User: How does a binder deal with a surface that mixes acidic side chains, which are costly to pull out of water, with nonpolar ones? My target is a DUF4142 domain-containing protein from Cytophagales, and my binder is a 63-residue minibinder.

Target: MKTSTAGTLLLAACLLTACGNDAKDKAQEQNEARIDKQATAMSDDAKKEAKQVAGYMVDLFSMGLTEYELSKIALQKATNPEVRSYAQQAMNAHQQSEKSLRDAARQLNVTLPAGLSDDGEDRVSELQNTKAGTAFDIQYLKEMGTVNNKTIDLAKDLRDDAPTDQVRDIAKKILADDNTHKDRAKQLKNVLE

Starting binder: SEDWNERRGVTPEQRERRRGDPLFMAQLELVFAILAYANGEEPPKHLARVQDVIRRIEEYEAQ

Computed backbone of the complex, before any changes:
């Protein structure tokens, strides 16, 4: 504000940091601009809902990247064999859902995030810096439970508002997988505590 | 998902009303059919999809 016009030139030199939006926000900005540019004949309400559907896909993909990176760390550092097995299963499920989401996003012309969100980076960094041991295993399962809950809510929203059967089926699959992962994480966490 | 919807400015009541309205859901589908067509992959497929959704919208509006 105080340096708005002259600040624009200065902020262009700091573009990546000044635009401060994490990877998911950058992807969603592109989706919203594309909808406004290309769906000009549609009502404001239809465009607003389409932006929301694209947002669900972006946020689901972002949560999946976080689940994958947390699990990759756990596969290397977890001491409990059942926790390592859980991590491998979570990575396998994510690789399948990632492929499906990328295919659907390409078909719908929806941009997905290029990397972790800021929240995802914070969670990954915190887990990476935790010493191996039972406390690490518990923290991993706790973080996975938190991300699973967010993913389940997003998957329900996408399922209910899906613009195509392809997207609806992907949302249903993610919902089923993440419910299973959430239940298993809770079970393992209770045993270790 | 209340936090997500609040961030996007959509109330739970608005979502429920829209999901129960087949005309609105067809309009939502049309937005993405248009985006898919504009992307340029498989133009005959995506054009046919756009035309099909438009036809369904016109049928709903005539009811």
């Amino acid at each position: 504000m105080k340096t708005s016009t002259a600040g624009t030139l200065l902020l262009a030199a700091c573009l990546l940091t000044a635009c401060g939006n994490d990877a998911k926000d950058k992807a969603q900005e592109q989706n919203e601009a594309r909808i406004d540019k290309q769906a000009t004949a549609m009502s404001d309400d239809a465009k607003k809902e389409a932006k929301q559907v694209a947002g669900y896909m972006v946020d689901l993909f972002s949560m999946g990247l976080t689940e994958y990176e947390l699990s990759k760390i756990a596969l290397q550092k977890a001491t409990n064999p059942e926790v390592r097995s859980y991590a491998q299963q979570a990575m396998n499920a994510h690789q399948q859902s990632e492929k499906s989401l990328r295919d659907a996003a390409r078909q719908l012309n929806v941009t997905l995030p290029a990397g972790l969100s800021d929240d995802g980076e914070d969670r990954v960094s915190e887990l990476q810096n935790t010493k191996a041991g039972t406390a690490f295993d518990i923290q991993y399962l706790k973080e996975m439970g938190t991300v699973n809950n967010k993913t389940i809510d997003l998957a329900k929203d996408l399922r209910d508002d899906a613009p195509t059967d392809q997207v609806r089926d992907i949302a249903k699959k993610i919902l089923a997988d993440d419910n299973t992962h959430k239940d298993r994480a809770k079970q393992l966490k209770n045993v270790l505590e | 998902s209340e936090d997500w919807n609040e961030r996007r400015g959509v109330t739970p009541e608005q979502r429920e009303r829209r999901r129960g309205d087949p005309l609105f859901m067809a309009q939502l589908e049309l937005v993405f059919a248009i985006l898919a067509y504009a992307n340029g992959e498989e133009p005959p497929k995506h054009l046919a999809r756009v035309q099909d959704v438009i036809r369904r919208i016109e049928e709903y509006e005539a009811q």

Advisor: It has to cover nonpolar groups on this mostly helical site while leaving charged ones either paired or wet. All the structures and binding outcomes here come from computation, and none is measured.

User: The first trial puts serine in place of the binder's Asn39. What happens?

Advisor: Asn39, in helix 3, rests against the target's Asn109. Computed binding goes up, and Ser39 is carried forward. Serine touches the same residue, so the contacts don't explain the gain, though a smaller polar side chain may fit more easily beside that loop.

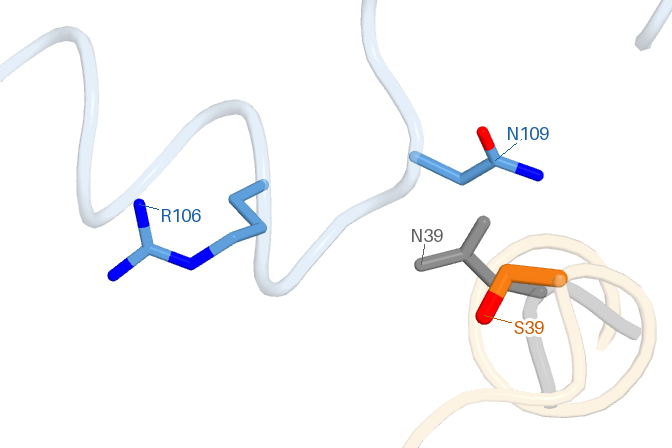
Serine in place of Asn39 near target Arg106 and Asn109, with the old side chain gray, the new one orange and target residues blue. Dashes in these pictures mark polar contacts in a single prediction; a bond that most other predictions lack is treated as absent in the text.

User: What about glycine in place of Asn5?

Advisor: Asn5, in helix 1, hydrogen-bonds to the target's Gln52 and Tyr56. Computed binding stays about level with the best design so far, so Asn5 remains. Glycine makes no steady contact, and binder Trp4 loses touch with target Tyr56, suggesting that these interactions add little overall.

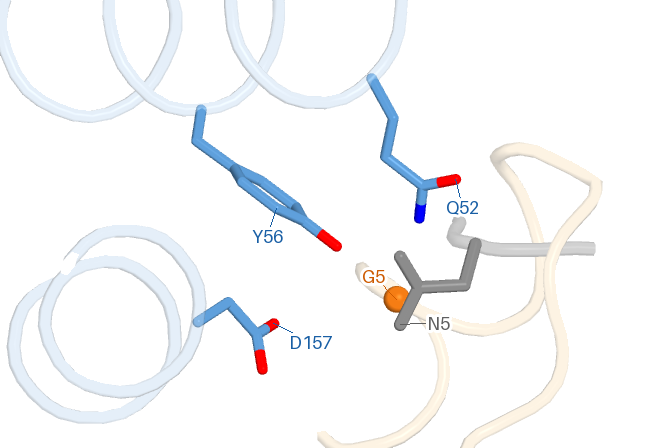
Glycine in place of Asn5, with target Gln52, Tyr56 and Asp157.

User: And threonine in place of Arg15, arginine in place of Met25 and valine in place of Leu28, all together?

Advisor: Arg15, in helix 2, hydrogen-bonds to the target's Tyr56 and forms salt bridges with Asp157 and Asp161. In helix 3, Met25 touches target Asp161, and Leu28 touches target Glu49, Ala50 and Val53. The combination sends computed binding up, and all three are kept.

Thr15 has no steady contact, and Val28 retains only Glu49 and Ala50. Arg25 forms salt bridges with the target's Glu49 and Asp161 and hydrogen-bonds to the latter's backbone. A positive charge between two acids is a plausible benefit, but this trial cannot assign the credit.

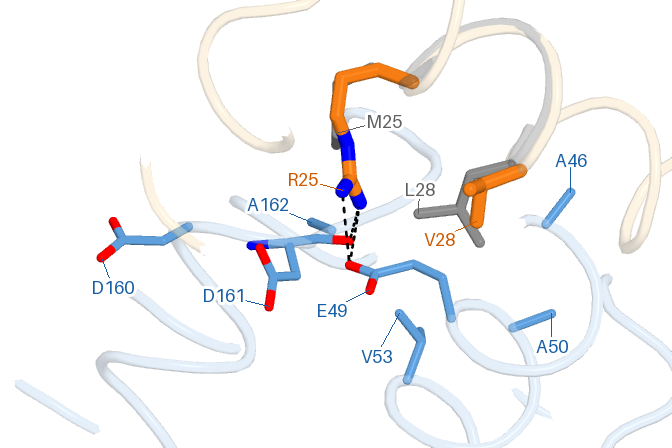
Valine in place of Leu28 and arginine in place of Met25, with target Glu49, Ala50, Val53 and Asp161.

User: What follows from phenylalanine in place of Ser1, glutamate in place of Trp4 and lysine in place of Val31?

Advisor: Ser1 has no steady partner, while Trp4 lies against the target's Gln52, Gly55 and Tyr56. Val31, in helix 3, nestles among target Ile35, Ala39, Met42, Ala46 and Ala50. Computed binding goes down sharply, and the set is dropped. No reliable pose emerges, so the new contacts are unknown. Burying lysine in a nonpolar pocket could be costly, as could bringing glutamate to an acidic surface.

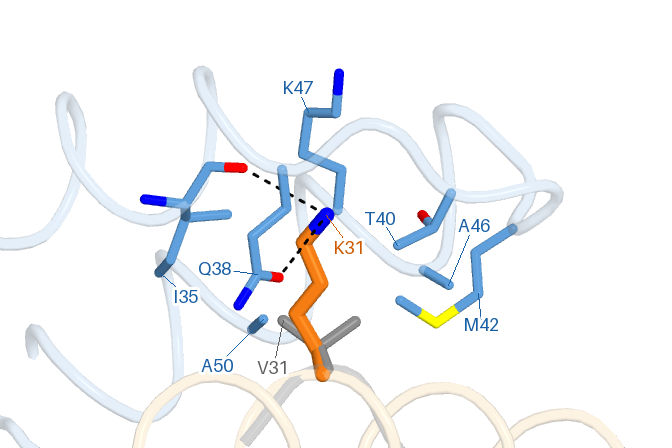
Lysine in place of Val31, with target Ile35, Met42, Ala46 and Ala50.

User: How does alanine in place of Asp3 fare?

Advisor: Asp3, in helix 1, has no lasting contact with the target. Computed binding is essentially unchanged, and Asp3 stays. Alanine finds no partner either, so the position probably contributes little to the interface.

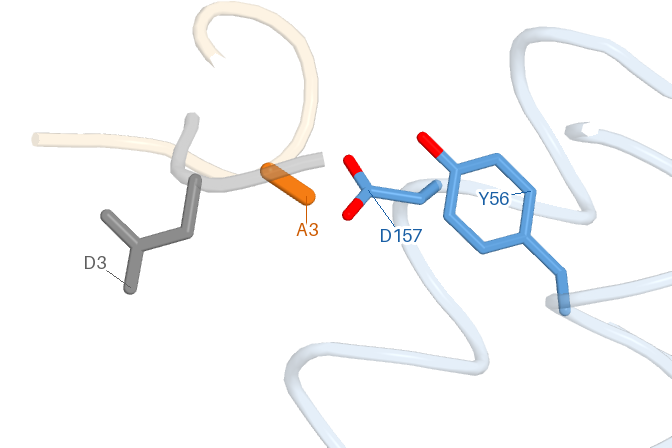
Alanine in place of Asp3, with target Tyr56 and Asp157 and the old binder laid onto the new pose.

User: What does arginine in place of Thr15 do?

Advisor: This restores the starting residue where threonine has no steady contact. Computed binding holds about even, and Thr15 stays. The arginine only grazes the target's Gln52, Tyr56 and Asp161. That suggests the earlier three-part gain comes from position 25, position 28 or both.

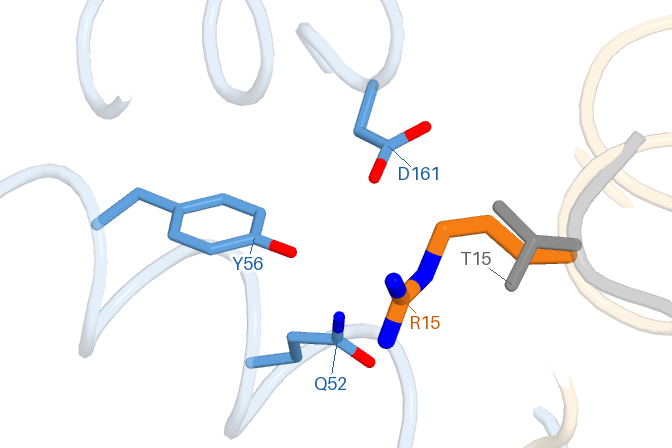
Arginine in place of Thr15, with target Gln52, Tyr56 and Asp161.

User: And glutamate in place of Pro44?

Advisor: Pro44, in helix 4, doesn't steadily touch the target. There is no clear change in computed binding, so proline remains. Glutamate also lacks a target contact, and its charge presumably stays in water.

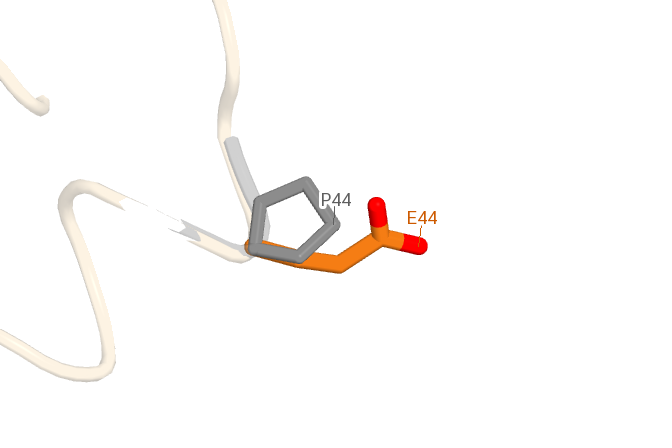
Glutamate in place of Pro44, with no target residue close enough to draw.

User: What happens with phenylalanine in place of Arg8?

Advisor: Arg8, in helix 1, leans on the target's Gln52. Computed binding goes up, making this the best design so far. Phe8 lies against target Lys48, Lys51 and Gln52. Binder Arg7 also gains a salt bridge to target Glu32, though binder Glu41 loses its packing against target Arg106. The ring probably suits the lysines' hydrocarbon stems, where arginine would bring a like charge.

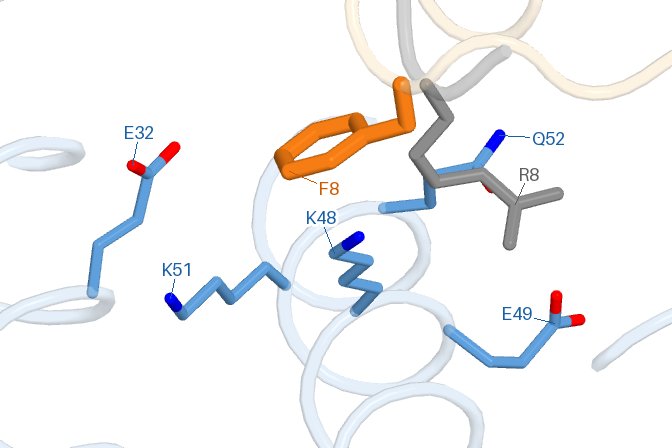
Phenylalanine in place of Arg8, with target Glu32, Lys48, Lys51 and Gln52.

User: How about tyrosine in place of Trp4, isoleucine in place of Val10 and proline in place of Glu41?

Advisor: Trp4 now covers the target's Gln28, Gly55, Tyr56 and Asp59, hydrogen-bonding to the last. In the binder's loops, Val10 brushes target Gln52 and Glu41 forms a salt bridge with target Arg106. This trial brings computed binding down, and none is kept.

Tyr4 preserves the hydrogen bond but trades Gln28 for Gln52, Ile10 still only brushes Gln52, and Pro41 touches Arg106 without pairing its charge. The smaller ring or the missing salt bridge might be responsible, but their effects aren't separated.

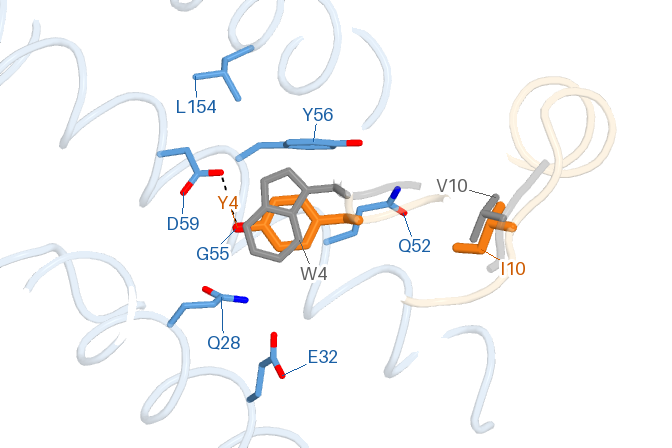
Tyrosine in place of Trp4 and isoleucine in place of Val10, with target Gln28, Gln52, Tyr56 and Asp59.

User: What about tryptophan in place of Val31?

Advisor: Val31 occupies the pocket lined by the target's Ile35, Ala39, Met42, Ala46 and Ala50. Computed binding goes down a long way, so valine stays. Trp31 reaches target Gln38 but loses Ala46 and Ala50, and binder Arg18 loses its salt bridge to target Glu49. The ring seems too large to settle in, disturbing contacts elsewhere.

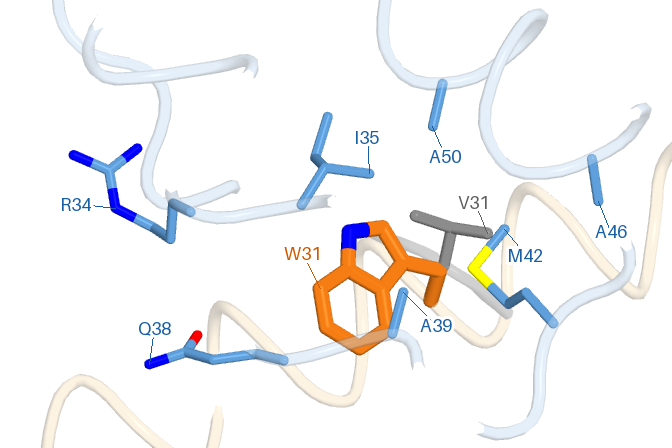
Tryptophan in place of Val31, with target Ile35, Gln38, Met42, Ala46 and Ala50.

User: And valine in place of Leu35?

Advisor: Leu35, in helix 3, touches the target's Arg34 and Ile35 and makes a backbone hydrogen bond to target Asn109. Computed binding hardly moves, and leucine is retained. Valine keeps those interactions and also rests on Asn109, so a shorter nonpolar side chain appears sufficient.

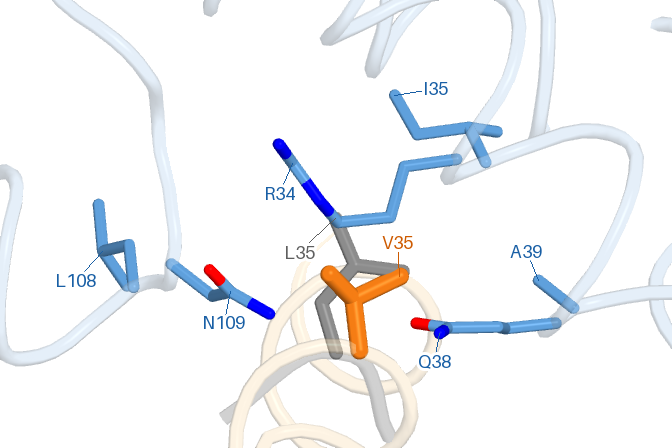
Valine in place of Leu35, with target Arg34, Ile35 and Asn109.

User: What comes of asparagine in place of Trp4, tryptophan in place of Val31 and tyrosine in place of Leu35?

Advisor: Trp4 covers the patch around the target's Gly55, Val31 fills its nonpolar pocket, and Leu35 meets target Arg34 and Ile35. Computed binding goes down steeply, and the best design so far stands.

Asn4 touches target Tyr56 and hydrogen-bonds to Asp153 and Asp157. Trp31 again misses target Ala46 and Ala50, while Tyr35 hydrogen-bonds to target Gln38 and touches Asn109. Trp31 alone causes a large loss, so it could account for this one, leaving the other two substitutions hard to judge.

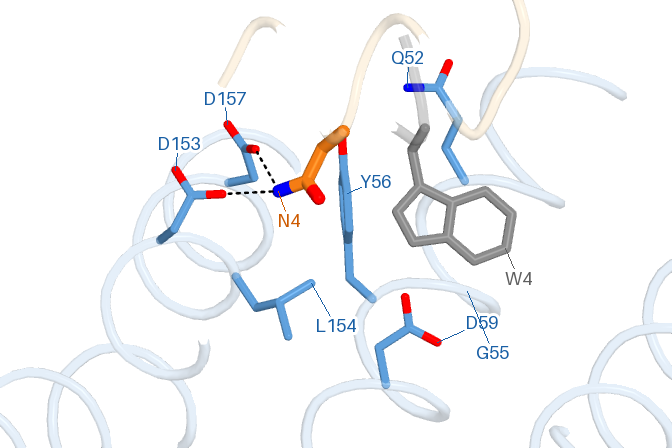
Asparagine in place of Trp4, with target Tyr56, Asp59, Asp153 and Asp157.

User: How do leucine in place of Phe8, phenylalanine in place of Arg19 and arginine in place of Glu29 fare?

Advisor: Phe8 lies on the target's Lys48, Lys51 and Gln52. Arg19, in helix 2, forms salt bridges with target Asp157, Asp160 and Asp161, and Glu29, in helix 3, skims target Pro163. Together the substitutions take computed binding far down, and they are discarded.

Neither Leu8 nor Phe19 holds a steady contact, while Arg29 hydrogen-bonds to the backbone of Pro163. Binder Arg18 and Arg25 also lose their salt bridges to target Glu49. Lost charge pairing is a likely contributor, though no single substitution can be blamed.

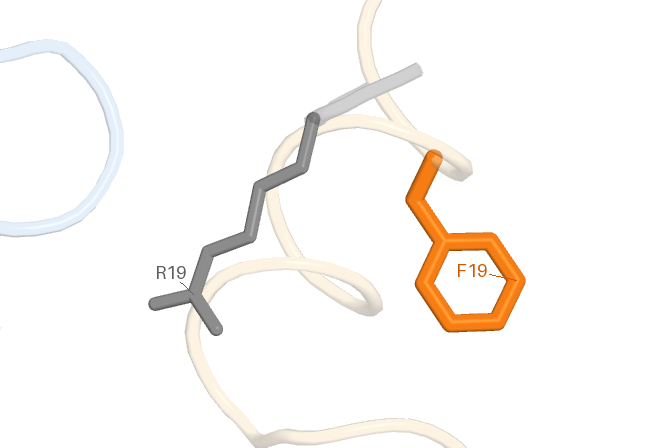
Phenylalanine in place of Arg19, with the old binder laid onto the new pose and no target residue close enough to draw.

User: What does tyrosine in place of Val31 do?

Advisor: Valine contacts the target's Ile35, Met42 and the pocket's alanines. Computed binding goes down heavily, and Val31 remains. Tyr31 keeps most of those neighbours but loses target Ala46, and the salt bridge from binder Arg18 to target Glu49 disappears. As with tryptophan, excess bulk probably shifts how the binder sits.

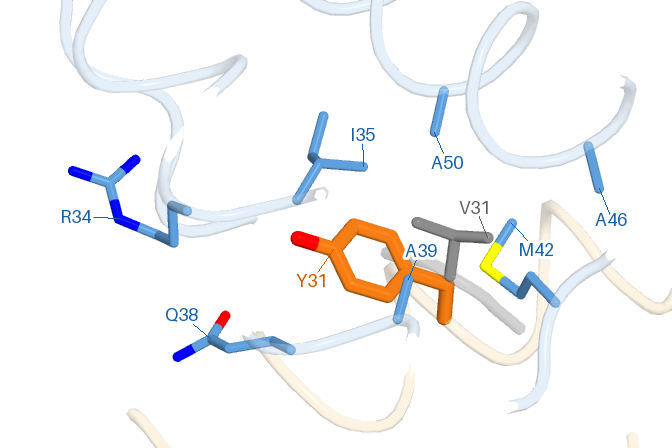
Tyrosine in place of Val31, with target Ile35, Ala39, Met42, Ala46 and Ala50.

User: And tryptophan in place of Arg19, tryptophan in place of Phe24 and leucine in place of Ser39?

Advisor: Arg19 pairs with the target's aspartate cluster. In helix 3, Phe24 rests on target Asp45, Ala46 and Glu49, and Ser39 on target Asn109. Computed binding goes down by a wide margin, so none is carried forward.

Trp24 and Leu39 keep the same partners. Trp19 hydrogen-bonds to target Glu49 and Asp161 and also touches Val53, Ala162 and Pro163. However, Arg19's salt bridges are gone, along with those from binder Arg18 and Arg25 to Glu49. The added packing may not repay the lost charge pairs, although the other substitutions could also contribute.

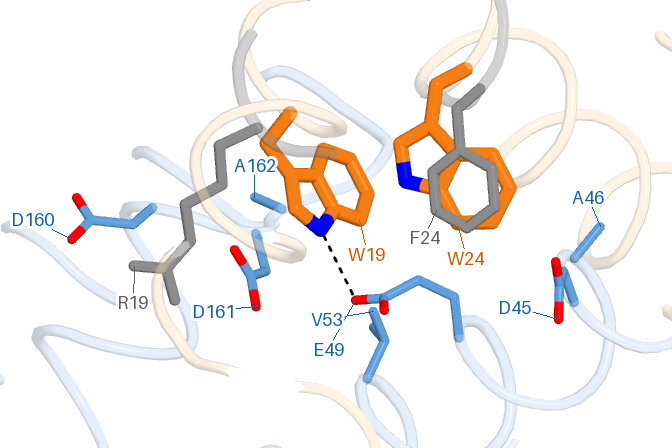
Tryptophan in place of both Arg19 and Phe24, with target Asp45, Glu49, Val53 and Asp161.

User: What about lysine in place of Phe32?

Advisor: Phe32, in helix 3, sits among the target's Ala50, Val53, Leu108, Val110 and Pro163. Computed binding goes down drastically, and phenylalanine stays. The variant cannot be placed on the target with confidence, likely because this nonpolar hollow offers nothing to offset a buried charge.

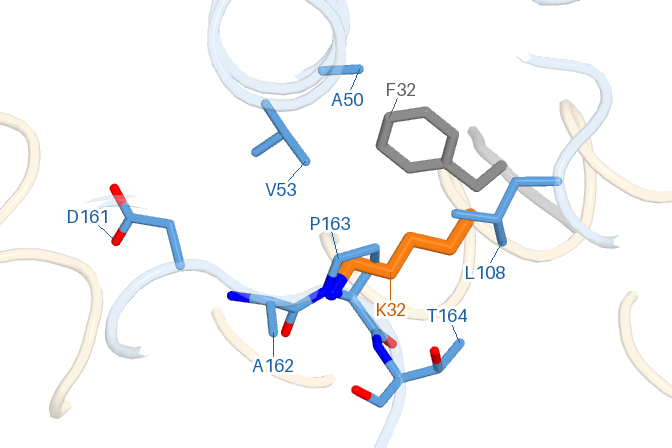
Lysine in place of Phe32, laid onto the earlier design's pose, with target Ala50, Val53, Leu108 and Pro163.

User: Which design ranks best overall?

Advisor: The one with Phe8, Thr15, Arg25, Val28 and Ser39. Its computed binding is far above the starting binder's, and its interface is predicted with confidence.

Sequence: SEDWNERFGVTPEQTERRRGDPLFRAQVELVFAILAYASGEEPPKHLARVQDVIRRIEEYEAQ

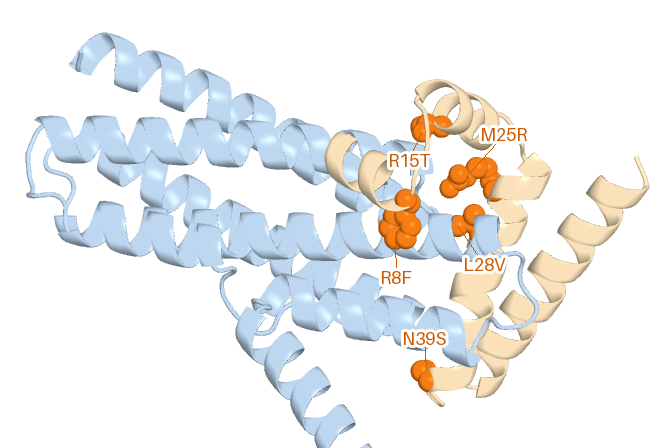
The whole final complex, with the target pale blue, the binder pale orange and side chains that differ from the start as orange spheres.

User: So what does this target want from a binder?

Advisor: The predictions favor a nonpolar core on binder helix 3, with compact valine at 31 and phenylalanine at 32. Beside it, they favor arginines at 18, 19 and 25 facing the target's Asp45, Glu49, Asp157, Asp160 and Asp161, though that evidence comes from contacts and combined substitutions. Phenylalanine is preferred to arginine at binder position 8, serine to asparagine at 39, and Trp4 is probably worth keeping. Positions 3, 5, 15, 35 and 44 tolerate the single substitutions tried.

The predictions argue against aromatic bulk at 31, charge in either nonpolar pocket and, less directly, trading Arg19's salt bridges for a ring.